# Substitutions in a nanobody modelled against a TonB family protein

The target, a TonB family protein from Sporocytophaga (possibly a single domain): MHKIVFTASFLMFSSVVSFSQTSNKNFAVSKTKETSYVNGEDDLYGFIFKHLKYSEEAKAKKIEGEVMVSFFVEKDSSITNIKILRDMGYGCGDSIRALFKNIKYVPAQENGVAVRSNVMVNIPVRSH

The starting nanobody, 122 residues long: QVQLVESGGGLVQAGASLRLSCAASGSIARIRKGTMGWYRQAPGKQRELVAAIRIASFRINYADSVKGRFTISRDRAKNMVYLQMNSLKPEDTAVYYCNFGLKTPTIDEDSWGQGTQVTVSS

Backbone model:
Amino acid sequence: MHKIVFTASFLMFSSVVSFSQTSNKNFAVSKTKETSYVNGEDDLYGFIFKHLKYSEEAKAKKIEGEVMVSFFVEKDSSITNIKILRDMGYGCGDSIRALFKNIKYVPAQENGVAVRSNVMVNIPVRSH
Amino acid sequence: QVQLVESGGGLVQAGASLRLSCAASGSIARIRKGTMGWYRQAPGKQRELVAAIRIASFRINYADSVKGRFTISRDRAKNMVYLQMNSLKPEDTAVYYCNFGLKTPTIDEDSWGQGTQVTVSS
């Protein structure tokens, strides 16, 4: 089975499934733009790796793991309601929260209008 | 092309936990973009997303029916993707598939594993 039904592309022989996309034939139409890290999604890991601070215990134990965090991106690009959904200890959750207070995202848009959105990310952490 | 092999399925009682693994091989080592994830298909139903990770952004998406119970994670060094399934319910019974997708102007990849059966009995 081709995964044709899970793309935004219109494919003449694909069937519609739970993530299917209907072909949009409007020429100047409303569209949804997803929120993203202000410097581009590809640069997020590098920013986190360079700036995330680790406790002395974390560094000594050479920890490796993941921290799951959620937050809202507000219409004005601010980040609010930062929640650590899954922590790995060693102060990593608090360090991620502190780092994310200084991060900006481009807000999501519907029909060219900024909208509030929820983001969940599972951030890899490595102290060594 | 990326090859995907799922494992870890089985028959369990409601309320139990199960961990699925997806081993990726082939051209995966150089991939810095795209999406890896888990889909499932119950008998007579369409395949649906369970959980996915966008590789470059770490963005995670879960189906509403599994939020809080399932956790997707990735071990980049081993090219593994995991699905930890807790508090399993009979309605989670399905064949679970690992997927890798990437579409750029020069790449059009949509790779699927063969699937692993998960059966949850009451």
């Amino acid at each position: 089975m081709h995964k044709i039904v899970f793309t935004a592309s219109f494919l003449m022989f694909s069937s519609v499934v739970s993530f299917s996309q209907t072909s949009n034939k409007n020429f100047a139409v409303s569209k949804t733009k997803e929120t993203s890290y202000v410097n581009g999604e590809d640069d997020l890991y590098g920013f986190i790796f360079k700036h995330l601070k680790y406790s002395e215990e974390a560094k000594a134990k050479k920890i490796e793991g993941e921290v799951m965090v959620s937050f809202f991106v507000e219409k004005d690009s601010s980040i609010t309601n930062i929640k650590i959904l899954r922590d790995m200890g060693y102060g990593c959750g608090d360090s991620i929260r502190a780092l994310f207070k200084n991060i900006k995202y481009v807000p999501a848009q519907e029909n060219g209008v900024a909208v509030r959105s929820n983001v969940m990310v599972n951030i890899p952490v490595r102290s060594h | 092309q990326v090859q995907l092999v799922e494992s870890g399925g089985g028959l369990v009682q409601a309320g139990a936990s199960l961990r699925l693994s997806c081993a990726a091989s082939g051209s995966i080592a150089r991939i810095r973009k795209g999406t890896m994830g888990w889909y499932r298909q119950a008998p007579g139903k369409q395949r649906e997303l369970v959980a996915a990770i966008r590789i470059a952004s770490f963005r995670i998406n879960y189906a509403d029916s599994v939020k809080g119970r399932f956790t997707i994670s990735r071990d980049r060094a081993k090219n593994m993707v995991y699905l930890q399934m807790n508090s399993l319910k009979p309605e989670d019974t399905a064949v679970y598939y690992c997927n890798f997708g990437l579409k750029t102007p020069t790449i059009d990849e949509d790779s699927w594993g063969q699937g692993t059966q998960v059966t949850v009995s009451s």

The site combines a helical stretch of the target (Glu41, Asp42, Leu44, Tyr45), strand residues including Met68, Arg86 and Val119 to Pro124, and loop residues Glu34 and Thr35. All structures and binding outcomes here are computed, and none is measured.

Numbering is sequential along each chain, with no antibody scheme, and residues are the nanobody's unless marked as the target's. Each variant is made from the best design so far, the baseline, and replaces it only if it does better. The starting design has no reliable modelled pose.

## p.Ile60Leu

Q: What happens when Ile60 in CDR2 becomes its isomer, leucine?

A: The predicted gain is large, and this becomes the baseline. A defined pose appears, with Leu60 against target Met68, Met120 and Asn122 and a backbone-to-backbone hydrogen bond to Met120. Leucine may fit this methionine-rich surface better, but there is no earlier pose to compare.

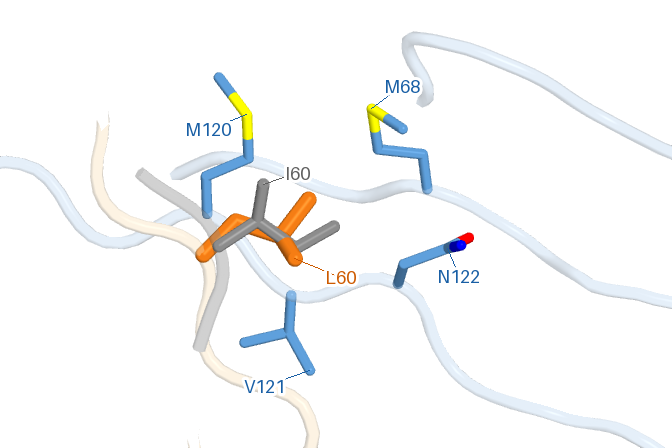
p.Ile60Leu beside target Met68, Met120, Val121 and Asn122, with the old side chain gray, the new one orange and target residues blue. Each close-up shows one of several predicted models, with close polar atoms joined by dashes; the text follows the consensus of the predictions, so the two can differ.

## p.Ser57Gly

Q: How does glycine do in place of Ser57 in CDR2?

A: It is strongly disfavored by the calculation. Ser57 hydrogen-bonds to target Glu41 and rests against Glu41 and Leu44, whereas the variant has no settled pose. Losing the hydroxyl and loosening the backbone could both contribute.

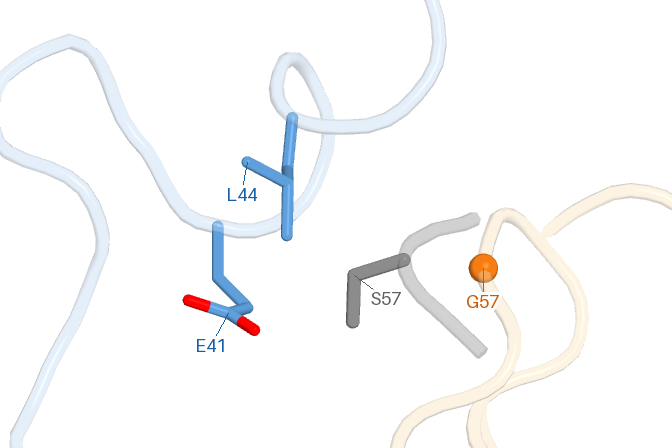
p.Ser57Gly, laid onto the baseline pose, with target Glu41 and Leu44.

## p.Arg32Ser/p.Ala56Gly

Q: What follows from shrinking Arg32 in CDR1 and Ala56 in CDR2?

A: A large predicted loss. Ala56 touches target Asp42, while Arg32 has no consistent target partner. The variant cannot be placed reliably, and the two effects cannot be separated here.

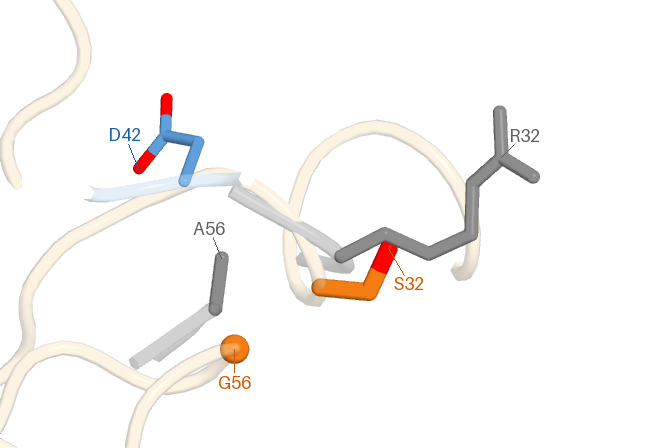
p.Arg32Ser/p.Ala56Gly, laid onto the baseline pose, with target Asp42.

## p.Arg54Lys/p.Ser57Thr

Q: How do two conservative CDR2 substitutions fare together?

A: They are expected to hurt badly. In the baseline, Arg54 forms a salt bridge with target Glu34, and both it and Ser57 contact target Glu41. Lysine keeps the charge and threonine the hydroxyl, yet no clear pose remains, suggesting that shape matters too.

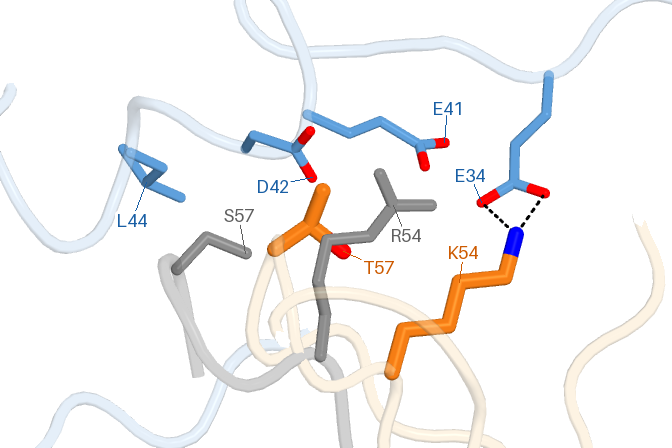
p.Arg54Lys/p.Ser57Thr with target Glu34, Glu41, Asp42 and Leu44.

## p.Phe58Trp/p.Arg59Val

Q: What about a larger ring at 58 and a small hydrophobe at 59, both in CDR2?

A: Predicted binding is sharply reduced, with no dependable pose. Phe58 lies against target Tyr45 and Pro124 and pairs its backbone with Asn122. Arg59 forms salt bridges with target Glu34 and Glu41, hydrogen-bonds to the Thr35 backbone and leans on Val119. Valine cannot make those polar side-chain contacts, though tryptophan may share the blame.

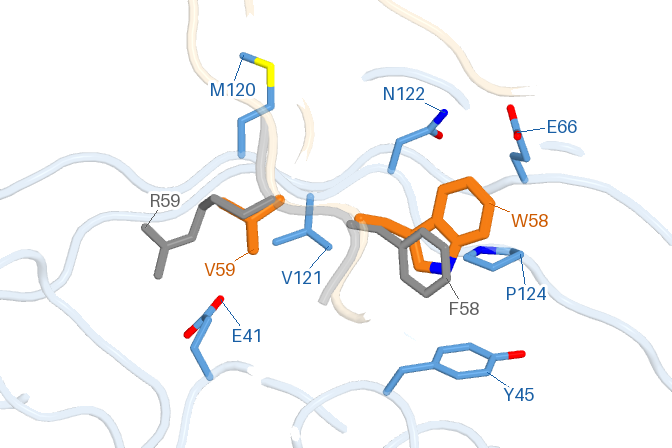
p.Phe58Trp/p.Arg59Val, laid onto the baseline pose, with target residues including Glu41, Tyr45, Asn122 and Pro124.

## p.Arg54Lys

Q: What does lysine at 54 do alone?

A: It is predicted to be deleterious. The salt bridge to target Glu34 survives, but the packing against Glu41 goes and the pose moves. Ala56 leaves target Asp42, and Ser57 loses its Glu41 hydrogen bond and Leu44 contact. New packing by Phe58 (target Leu44, Ile48) and Leu60 (target Val121) apparently fails to compensate. The loss is milder than with Thr57 present, so threonine probably carries its own cost.

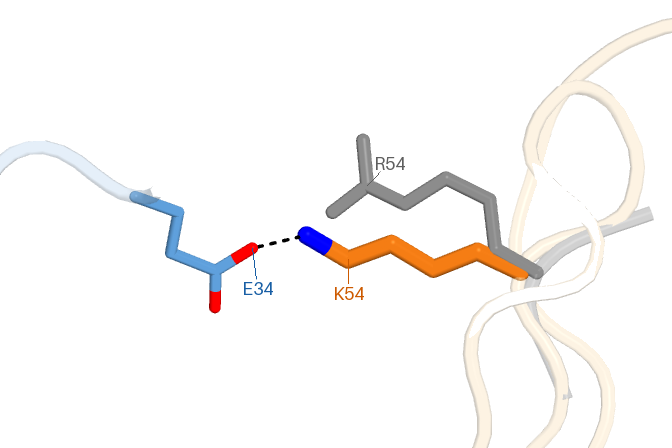
p.Arg54Lys near target Glu34, with the baseline laid onto the new pose.

## p.Ser57Asn

Q: How does an amide compare with the Ser57 hydroxyl?

A: The result is a large predicted loss. Asparagine can donate hydrogen bonds, but no firm pose emerges. It may be too big for serine's place against target Glu41 and Leu44.

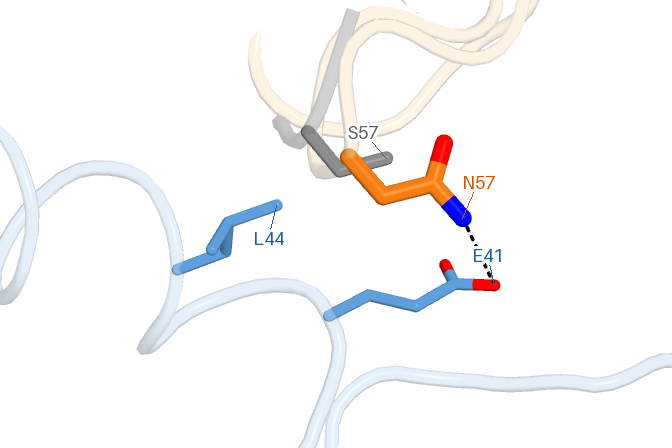
p.Ser57Asn with target Glu41 and Leu44.

## p.Arg59Ser

Q: What if Arg59 alone becomes serine?

A: The calculation strongly disfavors it and finds no reliable pose. Serine is short and neutral, so it presumably cannot replace the salt bridges to target Glu34 and Glu41 or reach the Thr35 backbone.

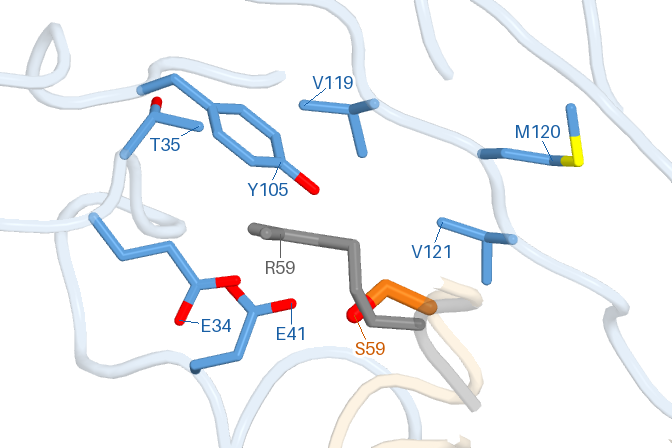
p.Arg59Ser, laid onto the baseline pose, with target residues including Glu34, Thr35, Glu41 and Val119.

## p.Ser57Asp/p.Arg59Tyr

Q: How does the site respond to aspartate at 57 and tyrosine at 59?

A: Predicted binding is greatly reduced, and the pose becomes uncertain. A carboxylate replaces the hydroxyl that bonded to target Glu41, while the cation that paired with Glu34 and Glu41 disappears. Either could be costly on this acidic patch.

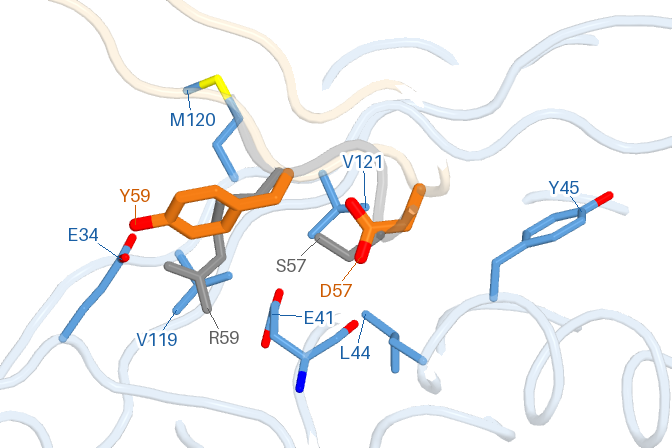
p.Ser57Asp/p.Arg59Tyr, laid onto the baseline pose, with target residues including Glu34, Glu41 and Leu44.

## p.Asn61Tyr

Q: What does tyrosine do at position 61 in CDR2?

A: It is expected to help, and joins the baseline. Asn61 only grazes target Glu34. In a shifted pose, Tyr61 hydrogen-bonds to Glu34 and packs against both it and target Leu11. Longer reach and a broad ring plausibly explain the gain.

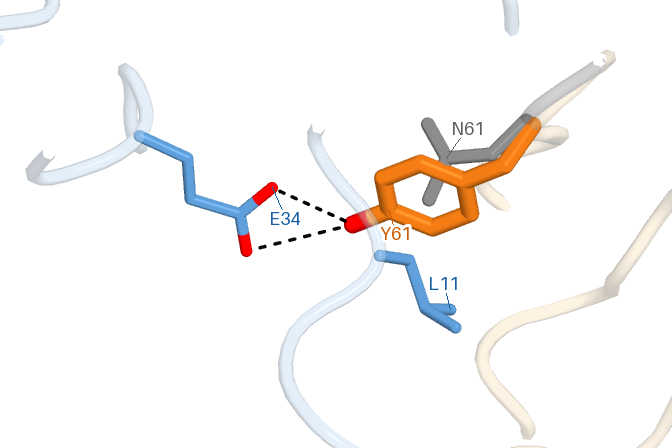
p.Asn61Tyr with target Leu11 and Glu34, the baseline laid onto the new pose.

## p.Leu60Val/p.Asp108Glu

Q: What comes of a shorter side chain at 60 and a longer acid at 108 in CDR3?

A: A predicted gain, and both are carried forward. Val60 keeps the backbone bond and packing with target Met120 but gives up Met68 and Asn122. Asp108 brushes target Lys3, while Glu108 has no lasting contact.

As the pose adjusts, Arg59 packs against target Glu34, and framework Thr71 and the Ile72 backbone hydrogen-bond to target Arg86 and Asn122, respectively. Arg54 loses a salt bridge to target Asp42. The new framework contacts may explain the gain, but neither substitution can be credited alone.

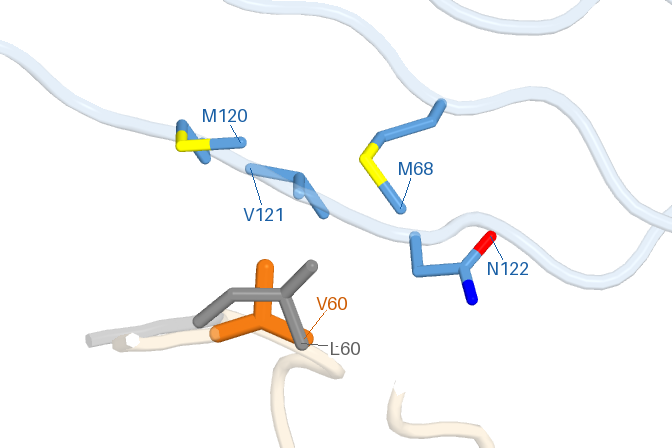
p.Leu60Val with target Met68, Met120, Val121 and Asn122.

## p.Arg54Phe/p.Asp110Leu

Q: What if Arg54 and Asp110 in CDR3 both turn hydrophobic?

A: This is predicted to be highly deleterious, leaving no settled pose. Phenylalanine cannot reproduce the Arg54 salt bridge with target Glu34. Asp110 has no regular target partner, but an indirect effect remains possible.

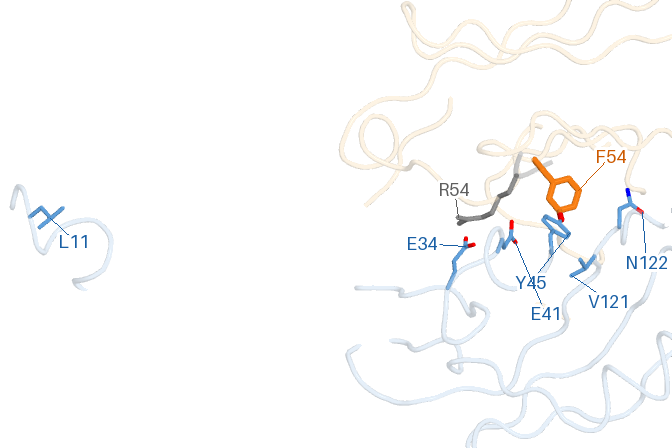
p.Arg54Phe with target residues including Glu34, Glu41 and Tyr45.

## p.Lys103Arg

Q: How does arginine compare with Lys103 in CDR3?

A: Predicted binding is essentially unchanged, so lysine stays. Lys103 makes no persistent target contact, whereas Arg103 meets target Phe13 in a shifted pose. An added contact need not improve a design.

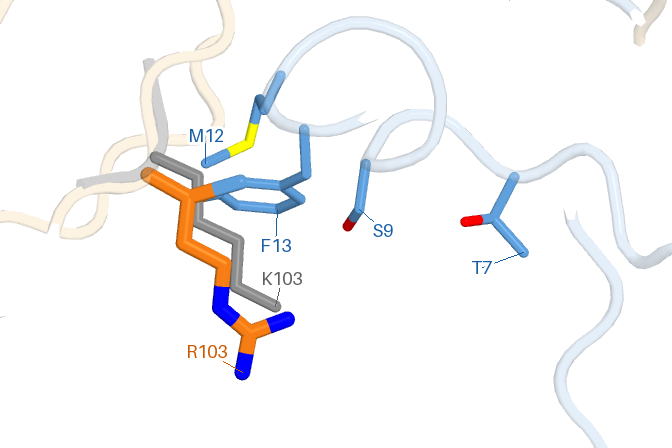
p.Lys103Arg with target Thr7, Ser9, Met12 and Phe13.

## p.Arg32Ser

Q: What does serine at 32 do by itself?

A: It is expected to hurt considerably. Arg32 has no stable target contact, and Ser32 just skims target Asp42, so local contacts do not explain the loss. The pose moves, costing the contacts of Ser57 with target Leu44, Arg59 with the target Thr35 backbone and Tyr61's ring with target Glu34. Ala56 gains target Glu41, and Arg59 bonds to the target Asn118 backbone. Arg32 may support the loops or supply useful charge.

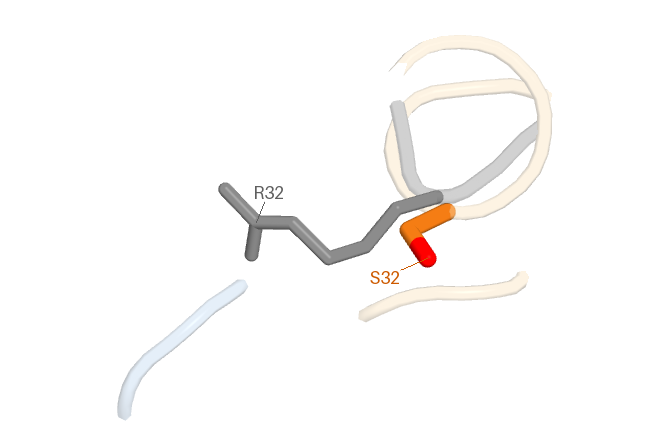
p.Arg32Ser, with the baseline laid onto the new pose and no target residue near enough to draw.

## p.Arg59Phe/p.Tyr61Asn

Q: What happens with phenylalanine at 59 and asparagine back at 61?

A: The predicted loss is large, and no clear pose survives. Arg59's salt bridge and Tyr61's hydrogen bond both go to target Glu34, so the pair removes two holds on one residue. This agrees with earlier results at both positions.

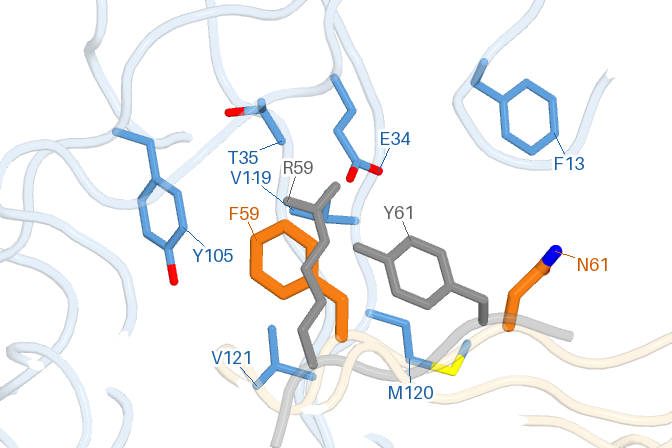
p.Arg59Phe/p.Tyr61Asn with target residues including Glu34, Thr35 and Val119.

## p.Ala56Trp/p.Phe100Tyr

Q: How do tryptophan at 56 and tyrosine at 100 in CDR3 fare?

A: The pair is heavily disfavored by the calculation, and its pose is unreliable. Tryptophan may crowd target Asp42, where alanine fits. Phe100 makes no sustained target contact, although an added hydroxyl could disturb the nanobody itself.

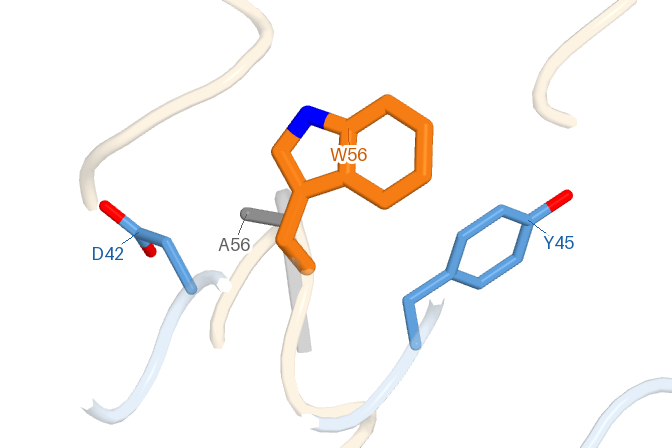
p.Ala56Trp with target Asp42 and Tyr45.

## p.Phe58Tyr/p.Gly101Arg

Q: What is the effect of a hydroxyl on the ring at 58 and arginine at 101 in CDR3?

A: Predicted binding is improved, and both enter the baseline. Like Phe58, Tyr58 packs against target Tyr45 and Pro124 and pairs its backbone with Asn122. Neither Gly101 nor Arg101 reliably touches the target. The pose shifts, and Arg54 switches its salt bridge from target Glu34 to Asp42. These contacts do not reveal which substitution helps, or why.

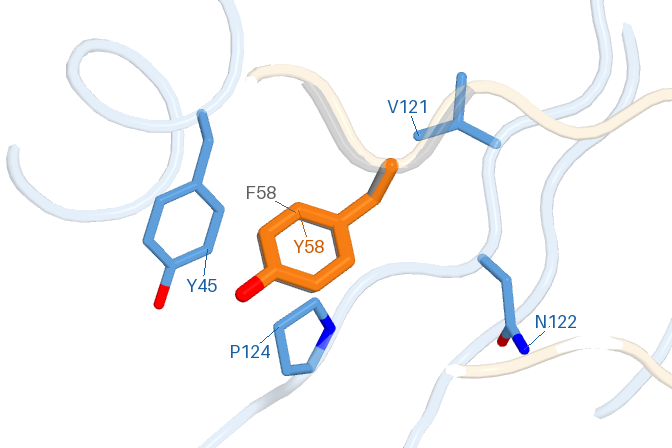
p.Phe58Tyr with target Tyr45, Val121, Asn122 and Pro124.

## The resulting design

The best design overall is: QVQLVESGGGLVQAGASLRLSCAASGSIARIRKGTMGWYRQAPGKQRELVAAIRIASYRVYYADSVKGRFTISRDRAKNMVYLQMNSLKPEDTAVYYCNFRLKTPTIEEDSWGQGTQVTVSS

It carries p.Phe58Tyr/p.Ile60Val/p.Asn61Tyr/p.Gly101Arg/p.Asp108Glu. Predicted binding is far better than at the start, and the interface is modelled with confidence.

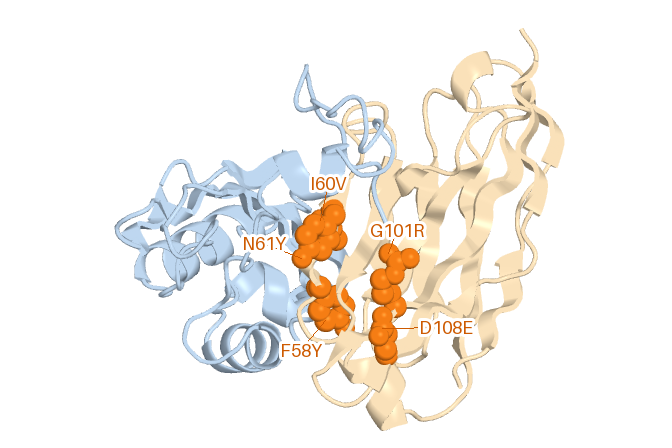
The final complex, with the target pale blue, the nanobody pale orange and side chains that differ from the start as orange spheres.

## What this target wants

The predictions favor an interface led by CDR2. Facing the target's acidic Glu34, Glu41 and Asp42, they favor arginine at 54 and 59, a small serine at 57 and tyrosine at 61. Alanine suits 56, though its alternatives appear only in pairs.

Along the target strand, they favor backbone pairing from 58 and 60, with tyrosine or phenylalanine at 58 and a compact hydrophobe at 60. Valine and leucine both serve there, whereas the isoleucine-bearing start has no reliable pose. The framework completes the modelled interface: Tyr62 lies against target Met68 and Met120, while Thr71, Ile72 and Arg76 hydrogen-bond to target Arg86, Asn122 and Tyr45, respectively.

The predictions disfavor replacing either CDR2 arginine, even with lysine at 54, and removing or enlarging the Ser57 side chain. They also warn against trimming Arg32, which matters in the calculation despite having no steady contact with the target.